The binder, a nanobody, covered a surface of an ABM domain-containing protein where a helical stretch, the loop following it and neighboring strands came together. The patch mixed aromatic and aliphatic side chains with several charged ones.

Target sequence: MAVVTTFVWPEITPDLYDAARKRVRWEEESPDGCVLHVAWFTADGLNVLDIWESEEHFARFIAGRIEPVLKGEMRVRSAPQPEFFPLHRRFVAPGVSGAA

Starting binder: DVQLVESGGGLVQPGGSLRLSCAASGRTFSRYIMGWFRQAPGKEREFIGAIYWSGGVTYYALSEKGRFTISRDNSKNTLYLQMNSLRPEDTAVYYCAAQTGWWSWDPEDFDYWGQGTLVTVSS

Modelled complex:
Amino acid sequence: MAVVTTFVWPEITPDLYDAARKRVRWEEESPDGCVLHVAWFTADGLNVLDIWESEEHFARFIAGRIEPVLKGEMRVRSAPQPEFFPLHRRFVAPGVSGAA
Amino acid sequence: DVQLVESGGGLVQPGGSLRLSCAASGRTFSRYIMGWFRQAPGKEREFIGAIYWSGGVTYYALSEKGRFTISRDNSKNTLYLQMNSLRPEDTAVYYCAAQTGWWSWDPEDFDYWGQGTLVTVSS
Repeated sequence: MAVVTTFVWPEITPDLYDAARKRVRWEEESPDGCVLHVAWFTADGLNVLDIWESEEHFARFIAGRIEPVLKGEMRVRSAPQPEFFPLHRRFVAPGVSGAA
Repeated sequence: DVQLVESGGGLVQPGGSLRLSCAASGRTFSRYIMGWFRQAPGKEREFIGAIYWSGGVTYYALSEKGRFTISRDNSKNTLYLQMNSLRPEDTAVYYCAAQTGWWSWDPEDFDYWGQGTLVTVSS
């Protein structure tokens, strides 16, 4: 069952996010089961809203691709607690491309 | 916040099996990565393995691969450790623990701990 997950990641700045994106390459080599990724910044740090085909797909991506880079290479010390909700409905307006 | 209570420890013969349970209080159990640790007399606390939120993803320390199985039942707020082919060196106090984040298996990264349950493997 597809899930919506959200979290706030205080340690991640815009520069660190961009470095992680380039190093992990999740846009060029999309992780299995990733459906949608939305990221923005507030005073509280990085905010994420994702849609995944399952919680397991998200967990595998985190353990296999995110942790080695962000913790191992970039020395990020903490990770946020995500929340998971069943996807009710997804709509994307016509003409919207993927990466922006 | 969560409170954790282990049970199921006891005396077992070498080669035997034992299932430990960890009862959690709180409606937020499913939001934690849960882990099992053990501490033998005179040794440091040792990570056994962890299980992610829904229970579909597990991670085991290399030394325990194949003999131990971690599972969780989020509807009962319970974590389990199935131990097979037990050996005298498995004698230890076994602890369950909960983590709010999702990386590092150091004891310092786990926020909540049970009191432990003793497992003795002896003929």

All structures and effects on binding described here were computed, not measured. Residues are numbered sequentially along each chain, not by an antibody scheme.

In the starting model, the binder's CDR1 loop placed Arg31 against target Gln81 and Glu83. CDR2 met the helix around target Glu55 and Ala59, while CDR3 laid Trp102 and Trp103 among the target's strand, helix and loop residues. Each step altered the running best, initially this design.

## Step 1: Position 103

When the binder took on glutamate in place of Trp103 in CDR3, the result was a large improvement in predicted binding. The tryptophan had rested against target Trp9, Glu67, Lys71, Val76, Ser78 and Ala79. Glutamate instead formed a salt bridge with target Arg77, and the binder shifted, gaining CDR1 contacts with target Pro82 and Phe84 while loosening CDR2. Either the charge pair or the new pose could have been responsible. This became the running best.

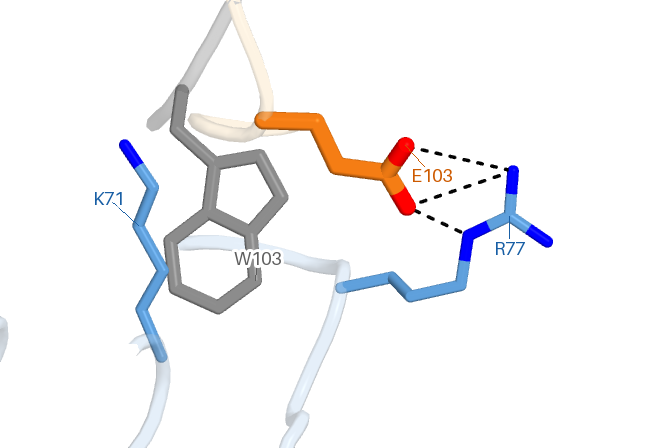
Glutamate (orange) in place of Trp103 (gray), with target Lys71 and Arg77 (blue) and the old binder laid onto the new pose. Each close-up shows one of several predicted models, with close polar atoms joined by dashes; the text counts only contacts that most of the models share.

## Step 2: Positions 99 and 103

Aspartate in place of Gln99 and tryptophan in place of Glu103, both in CDR3, left predicted affinity higher. The pose moved again, and the restored indole regained its former neighbors, reached target Ile66 and Leu70, and hydrogen-bonded to the Val76 backbone. Both substitutions were carried forward.

This design differed from the start only by Asp99, which therefore accounted for the gain over the start. Neither residue at 99 touched the target steadily, so the effect was presumably indirect, perhaps through loop shape.

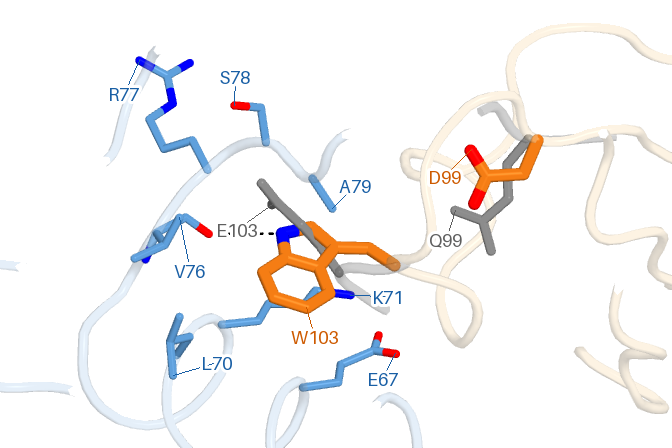
Asp99 and Trp103 introduced, with target Glu67, Leu70, Lys71 and Val76 to Ala79, and the old binder laid onto the new pose.

## Step 3: Positions 100 and 102

When tyrosine in place of Thr100 and valine in place of Trp102 were modeled in CDR3, the complex was greatly destabilized. Thr100 had only grazed the target, but Trp102 had nestled among target Phe7, Trp9, Phe58, Ile62, Ala79, Pro80 and Pro82. Valine was probably too small for that hydrophobic pocket, although tyrosine might also have crowded the loop. The variant could not be placed reliably and was dropped.

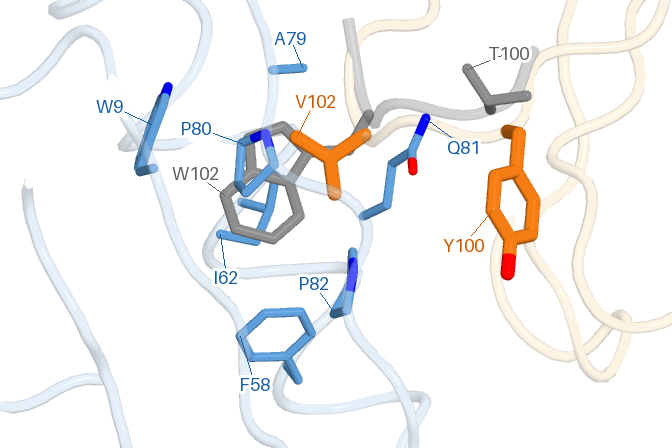
Tyr100 and Val102 introduced, with target Trp9, Phe58, Ile62 and Ala79 to Pro82.

## Step 4: Position 109

Owing to tyrosine in place of Asp109 in CDR3, the modeled complex weakened sharply. The aspartate had formed a salt bridge with target Lys71, despite lying near the like-charged Glu67. Tyrosine still touched the lysine but could not pair with its charge, and the bridge from binder Asp106 vanished too. Those attractions apparently outweighed any relief from repulsion, and Asp109 stayed.

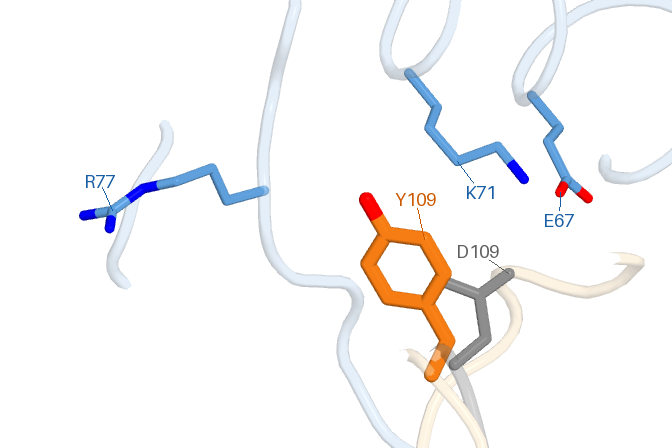
Tyrosine in place of Asp109, with target Glu67, Lys71 and Arg77.

## Step 5: Position 99

With arginine installed in place of Asp99, the design was predicted to be a far inferior binder. Aspartate had no steady target contact to lose, and the variant had no dependable pose, so contacts offered no explanation. A long, positive side chain may have disturbed a CDR3 shape that the short acid supported. Asp99 was kept.

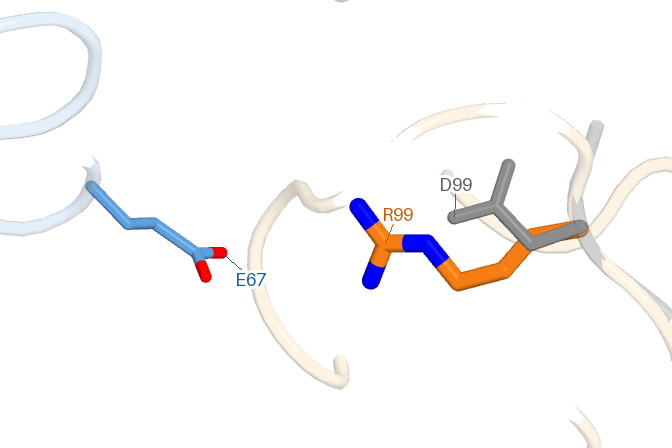
Arginine in place of Asp99, with target Glu67.

## Step 6: Position 105

Given leucine in place of Trp105 in CDR3, the binder was expected to bind less readily. Tryptophan had lain across target Glu67 and Pro68, whereas leucine reached only Glu67. Binder Arg31 also lost its hydrogen bond to the target's Pro82 backbone. Aromatic rings stack well on proline, which may explain the preference. The running best stood.

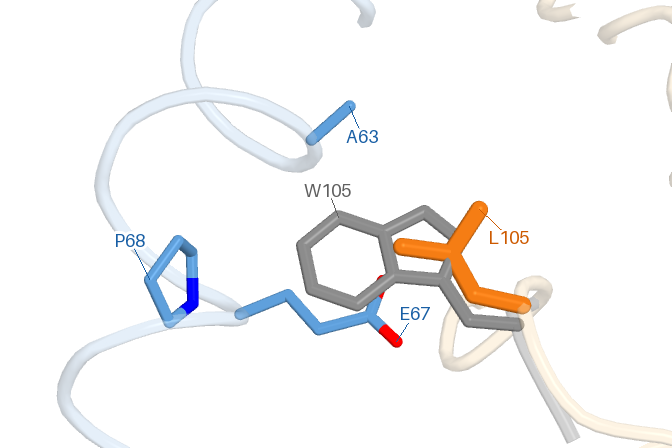
Leucine in place of Trp105, with target Ala63, Glu67 and Pro68.

## Step 7: Positions 103 and 105

When the binder took on tyrosine in place of Trp103 and leucine in place of Trp105, predicted binding stayed about the same. Tyrosine gave up target Trp9, Ile66 and Leu70 but touched Arg77 and hydrogen-bonded to the backbones of Val76 and Ser78. Because Leu105 alone had been a setback, tyrosine appeared to compensate, plausibly through its hydroxyl. The pair was not adopted.

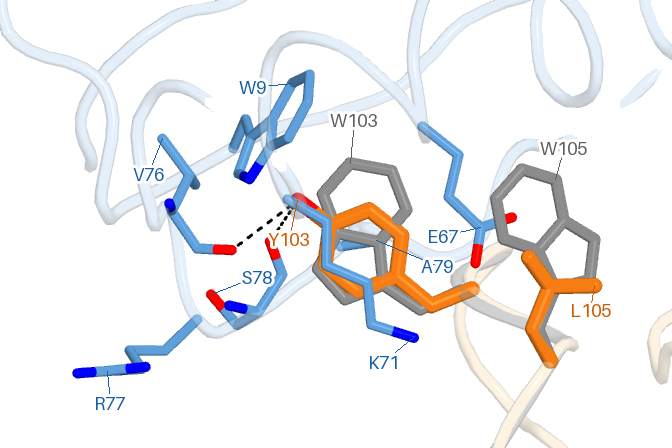
Tyr103 and Leu105 introduced, with target Trp9, Glu67, Lys71 and Val76 to Ala79.

## Step 8: Position 31

Isoleucine in place of Arg31 in CDR1 left computed affinity much lower. Contact with target Gln81 survived, including a hydrogen bond made by the binder's backbone. The salt bridge to target Glu83 and the hydrogen bond to the Pro82 backbone disappeared. A hydrocarbon side chain could supply neither, which was the likely cost, and arginine remained.

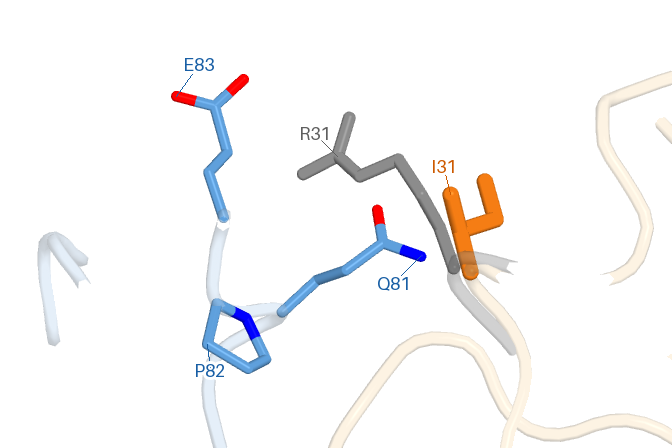
Isoleucine in place of Arg31, with target Gln81, Pro82 and Glu83.

## Step 9: Positions 31 and 103

When glutamate in place of Arg31 and arginine in place of Trp103 were modeled, the complex was severely destabilized. No trustworthy pose emerged. In the earlier arrangement, glutamate would have faced target Glu83, and arginine would have entered a partly hydrophobic site beside target Lys71. Either pairing of like charges could have hurt, and both substitutions were discarded.

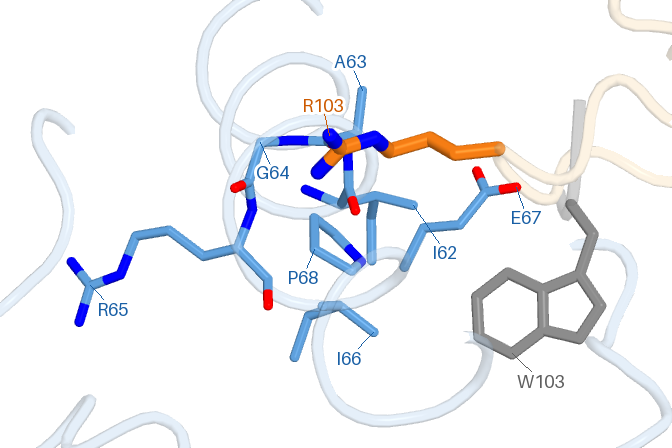
Arginine in place of Trp103, with the variant laid onto the earlier pose and target Ile62 to Pro68 drawn.

## Step 10: Positions 52 and 56

Owing to serines in place of Tyr52 and Gly56 in CDR2, the predicted complex weakened greatly. Tyr52 had leaned on target Ala59, while Gly56 had hardly met the target. Both serines hydrogen-bonded to target Glu55, but the pose shifted and binder Arg31 lost its hydrogen bonds to target Gln81 and Pro82. The new polar contacts seemingly did not repay that disruption, and neither serine was kept.

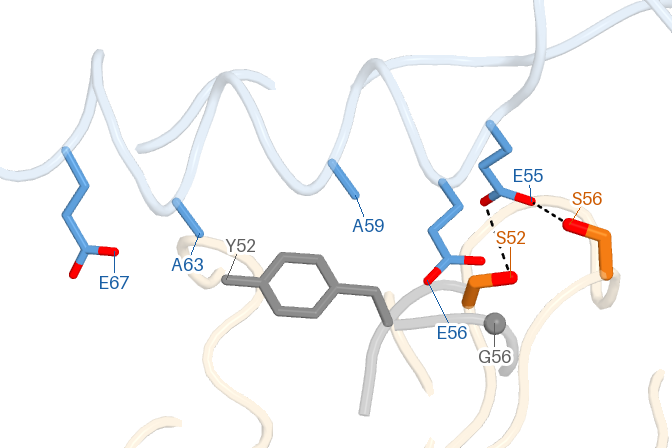
Ser52 and Ser56 introduced, with target Glu55, Glu56, Ala59, Ala63 and Glu67.

## Step 11: Position 104

With valine installed in place of Ser104 in CDR3, the design was predicted to be a superior binder. The backbone hydrogen bond to target Glu67 persisted. Next door, binder Trp105 gained its own backbone bond to Glu67 and a contact with target Gly72, although binder Arg31 lost its salt bridge in this model. Valine, branched close to the backbone, may have steadied the loop against the helix. This became the running best.

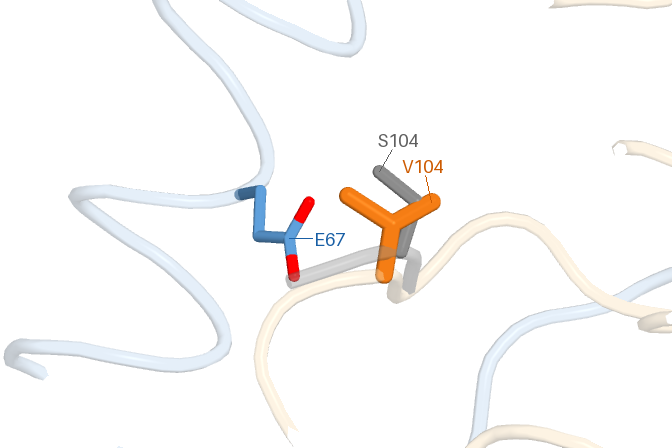
Valine in place of Ser104, with target Glu67.

## Step 12: Positions 100 and 101

Given isoleucine in place of Thr100 and alanine in place of Gly101 in CDR3, the binder was expected to bind far less readily. The old residues had skimmed the target loop, whereas the new ones pressed on its Gln81 and Ala79, respectively. Binder Trp103 switched its hydrogen bond from the backbone of target Val76 to that of Arg77. Added bulk may have nudged CDR3 out of position, and the running best stood.

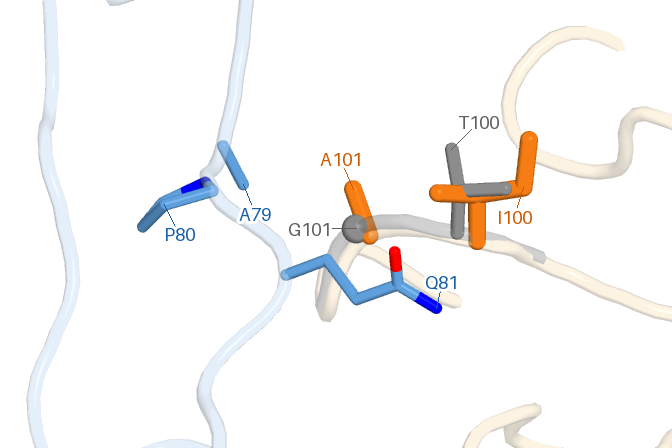
Ile100 and Ala101 introduced, with target Ala79, Pro80 and Gln81.

## Step 13: Positions 52 and 56

When the binder took on tryptophan in place of Tyr52 and histidine in place of Gly56, the result was a large loss of predicted binding. Tryptophan covered target Ala59 and Ala63 as tyrosine had, and histidine met target Glu56. However, binder Ser54 lost its hydrogen bond to that glutamate, and CDR3 rearranged, with Trp105 leaving target Pro68. Crowding in CDR2 may have spread across the interface. The pair was dropped.

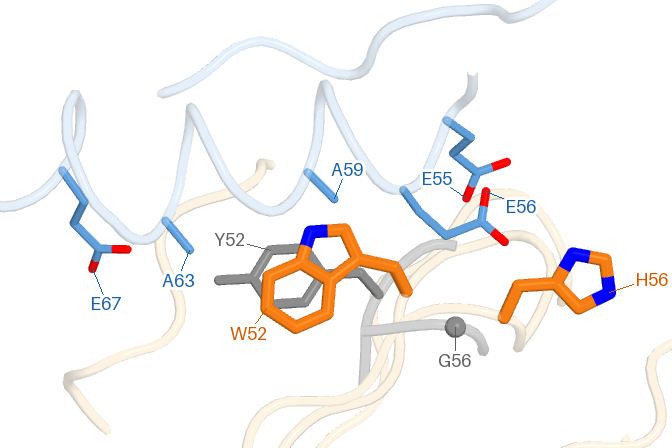
Trp52 and His56 introduced, with target Glu55, Glu56, Ala59, Ala63 and Glu67.

## Step 14: Positions 106 and 110

Leucine in place of Asp106 and tyrosine in place of Phe110, both in CDR3, left predicted affinity higher. Leucine surrendered a salt bridge with target Lys71 and only brushed that residue, but binder Trp105 now lay against it. Position 110 had no steady target contact either way. Binder Asp109 still paired with the lysine, perhaps making Asp106 dispensable. The substitutions could not be credited separately, and both entered the running best.

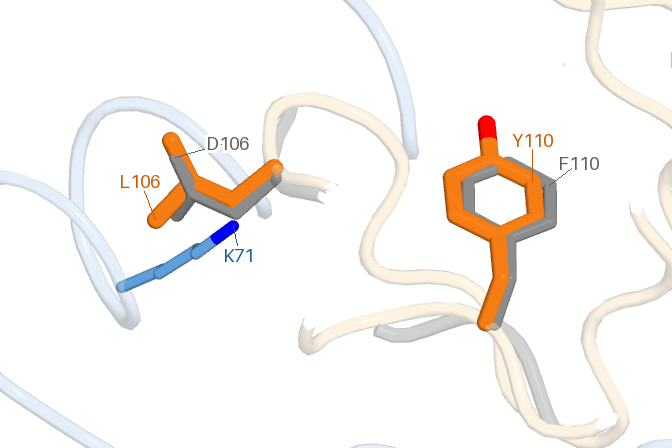
Leu106 and Tyr110 introduced, with target Lys71.

## Step 15: Position 53

When isoleucine in place of Trp53 was modeled in CDR2, the complex was greatly destabilized. The indole had spanned from target Glu55, Phe58 and Ala59 in the helix to Pro82 and Phe84, and without it the binder's placement became uncertain. Isoleucine is hydrophobic too, so the site probably needed a broad, flat ring. Trp53 stayed.

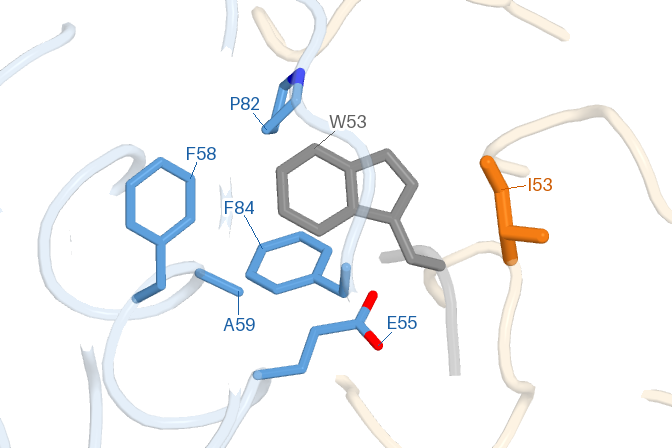
Isoleucine in place of Trp53, with target Glu55, Phe58, Ala59, Pro82 and Phe84.

## Step 16: Positions 56 and 102

Owing to histidine in place of Gly56 and isoleucine in place of Trp102, the modeled complex weakened sharply. Histidine hydrogen-bonded to target Glu56. Isoleucine retained part of the pocket but missed the target's aromatic Phe7, Trp9 and Phe58, and binder Arg31 lost its hold on target Gln81 and Pro82. An underfilled pocket would fit step 3 as well, though neither step changed position 102 alone. The variant was set aside.

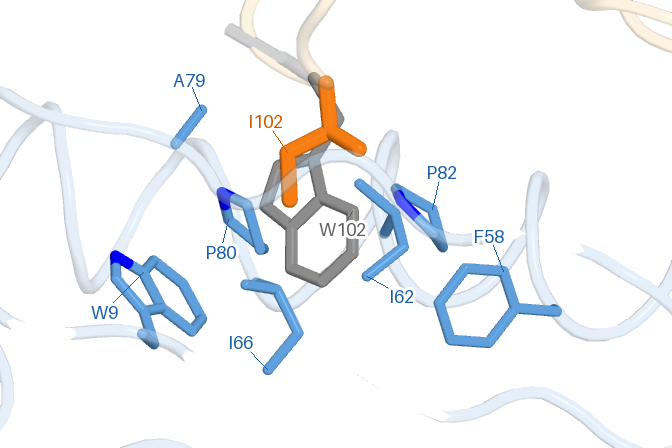
Isoleucine in place of Trp102, with target Trp9, Phe58, Ile62, Ile66, Ala79, Pro80 and Pro82.

## Step 17: Positions 31 and 105

Given proline in place of Arg31 and serine in place of Trp105, the binder was expected to bind far less readily. Its pose was unresolved. Proline lacked the charge with which arginine had paired with target Glu83, and serine was presumably too small to cover target Glu67, Pro68, Lys71 and Gly72. Both losses probably contributed, and the running best stood.

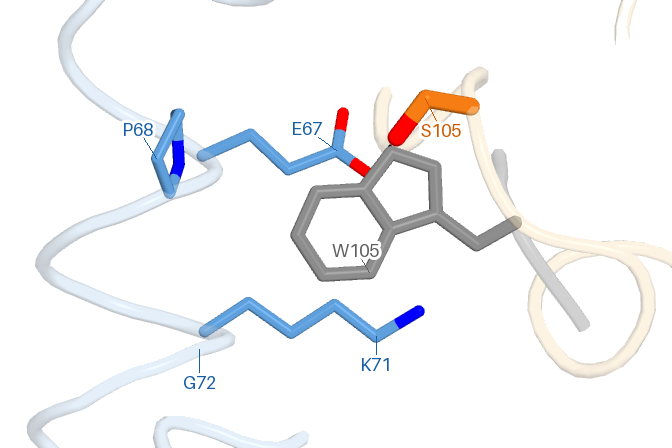
Serine in place of Trp105, with target Glu67, Pro68, Lys71 and Gly72.

## Step 18: Position 106

With tryptophan installed in place of Leu106, the design was predicted to be an inferior binder. Like leucine, the larger ring scarcely reached target Lys71. Meanwhile, binder Trp105 lost target Lys71 and Gly72, and binder Ser54 lost its hydrogen bond to target Glu56. The extra bulk seemed to unsettle its neighbor for no return, so leucine remained.

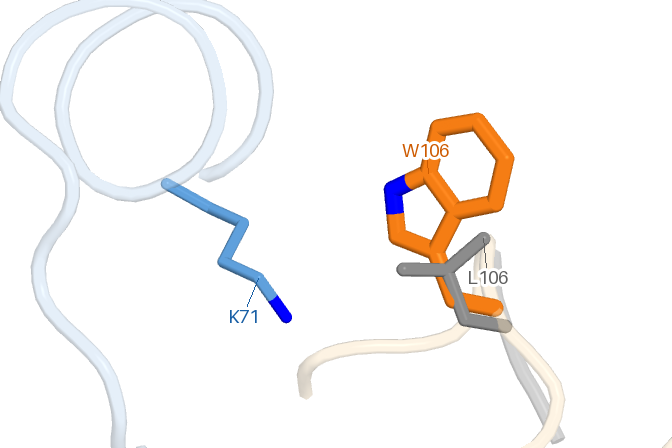
Tryptophan in place of Leu106, with target Lys71.

## Step 19: Positions 53 and 54

When the binder took on asparagine in place of Trp53 and tyrosine in place of Ser54, predicted binding fell steeply. Asparagine only grazed target Gln81. Tyrosine took over the indole's contacts with target Glu55, Pro82 and Phe84, but not Phe58 or Ala59, and serine's hydrogen bonds to target Glu55 and Glu56 were gone. A ring one position along was apparently an incomplete replacement, and the pair was discarded.

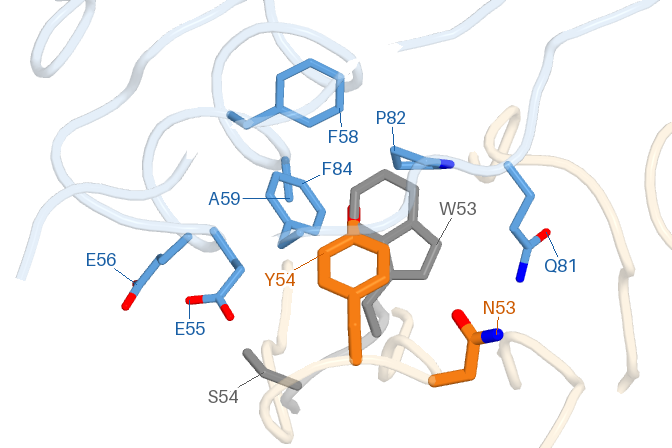
Asn53 and Tyr54 introduced, with target Glu55, Glu56, Phe58, Ala59, Gln81, Pro82 and Phe84.

## The resulting design

The overall best came from step 14 and differed from the start by Asp99, Val104, Leu106 and Tyr110. Its interface was modeled with confidence, and its predicted binding was far better than the starting binder's.

Final binder: DVQLVESGGGLVQPGGSLRLSCAASGRTFSRYIMGWFRQAPGKEREFIGAIYWSGGVTYYALSEKGRFTISRDNSKNTLYLQMNSLRPEDTAVYYCAADTGWWVWLPEDYDYWGQGTLVTVSS

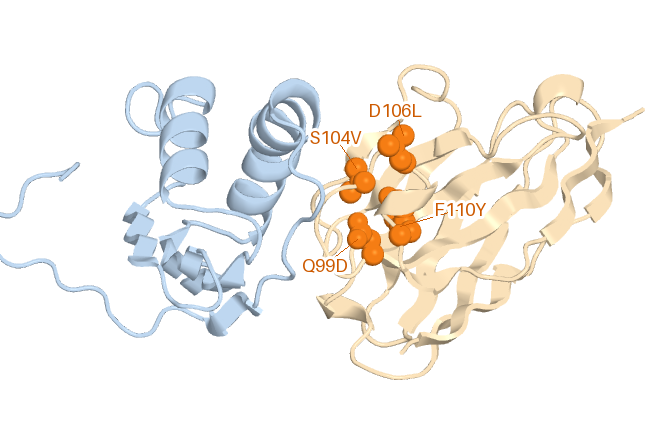
The whole final complex, with the target pale blue, the binder pale orange and side chains differing from the start as orange spheres.

## What the target wanted

The predictions favored large aromatics on the binder: Trp53 bridging target Phe58 and Phe84, Trp102 in the pocket by target Phe7 and Trp9, and Trp105 over target Pro68. Position 103 was more permissive, accommodating tryptophan, tyrosine alongside Leu105, or glutamate in a shifted pose. Around this core, they favored positive Arg31 facing target Glu83, negative Asp109 facing target Lys71, and small, polar Ser54 beside target Glu55 and Glu56.

The lasting predicted gains came from CDR3 side chains that made little direct contact: Asp99, Val104, and Leu106 together with Tyr110. The predictions disfavored shrinking the tryptophans at 53, 102 or 105, removing the charges at 31 or 109, and placing arginine at 99 or tryptophan at 106. They also argued against replacing Tyr52 or enlarging Gly56, Thr100 or Gly101, though those substitutions were only tested in pairs.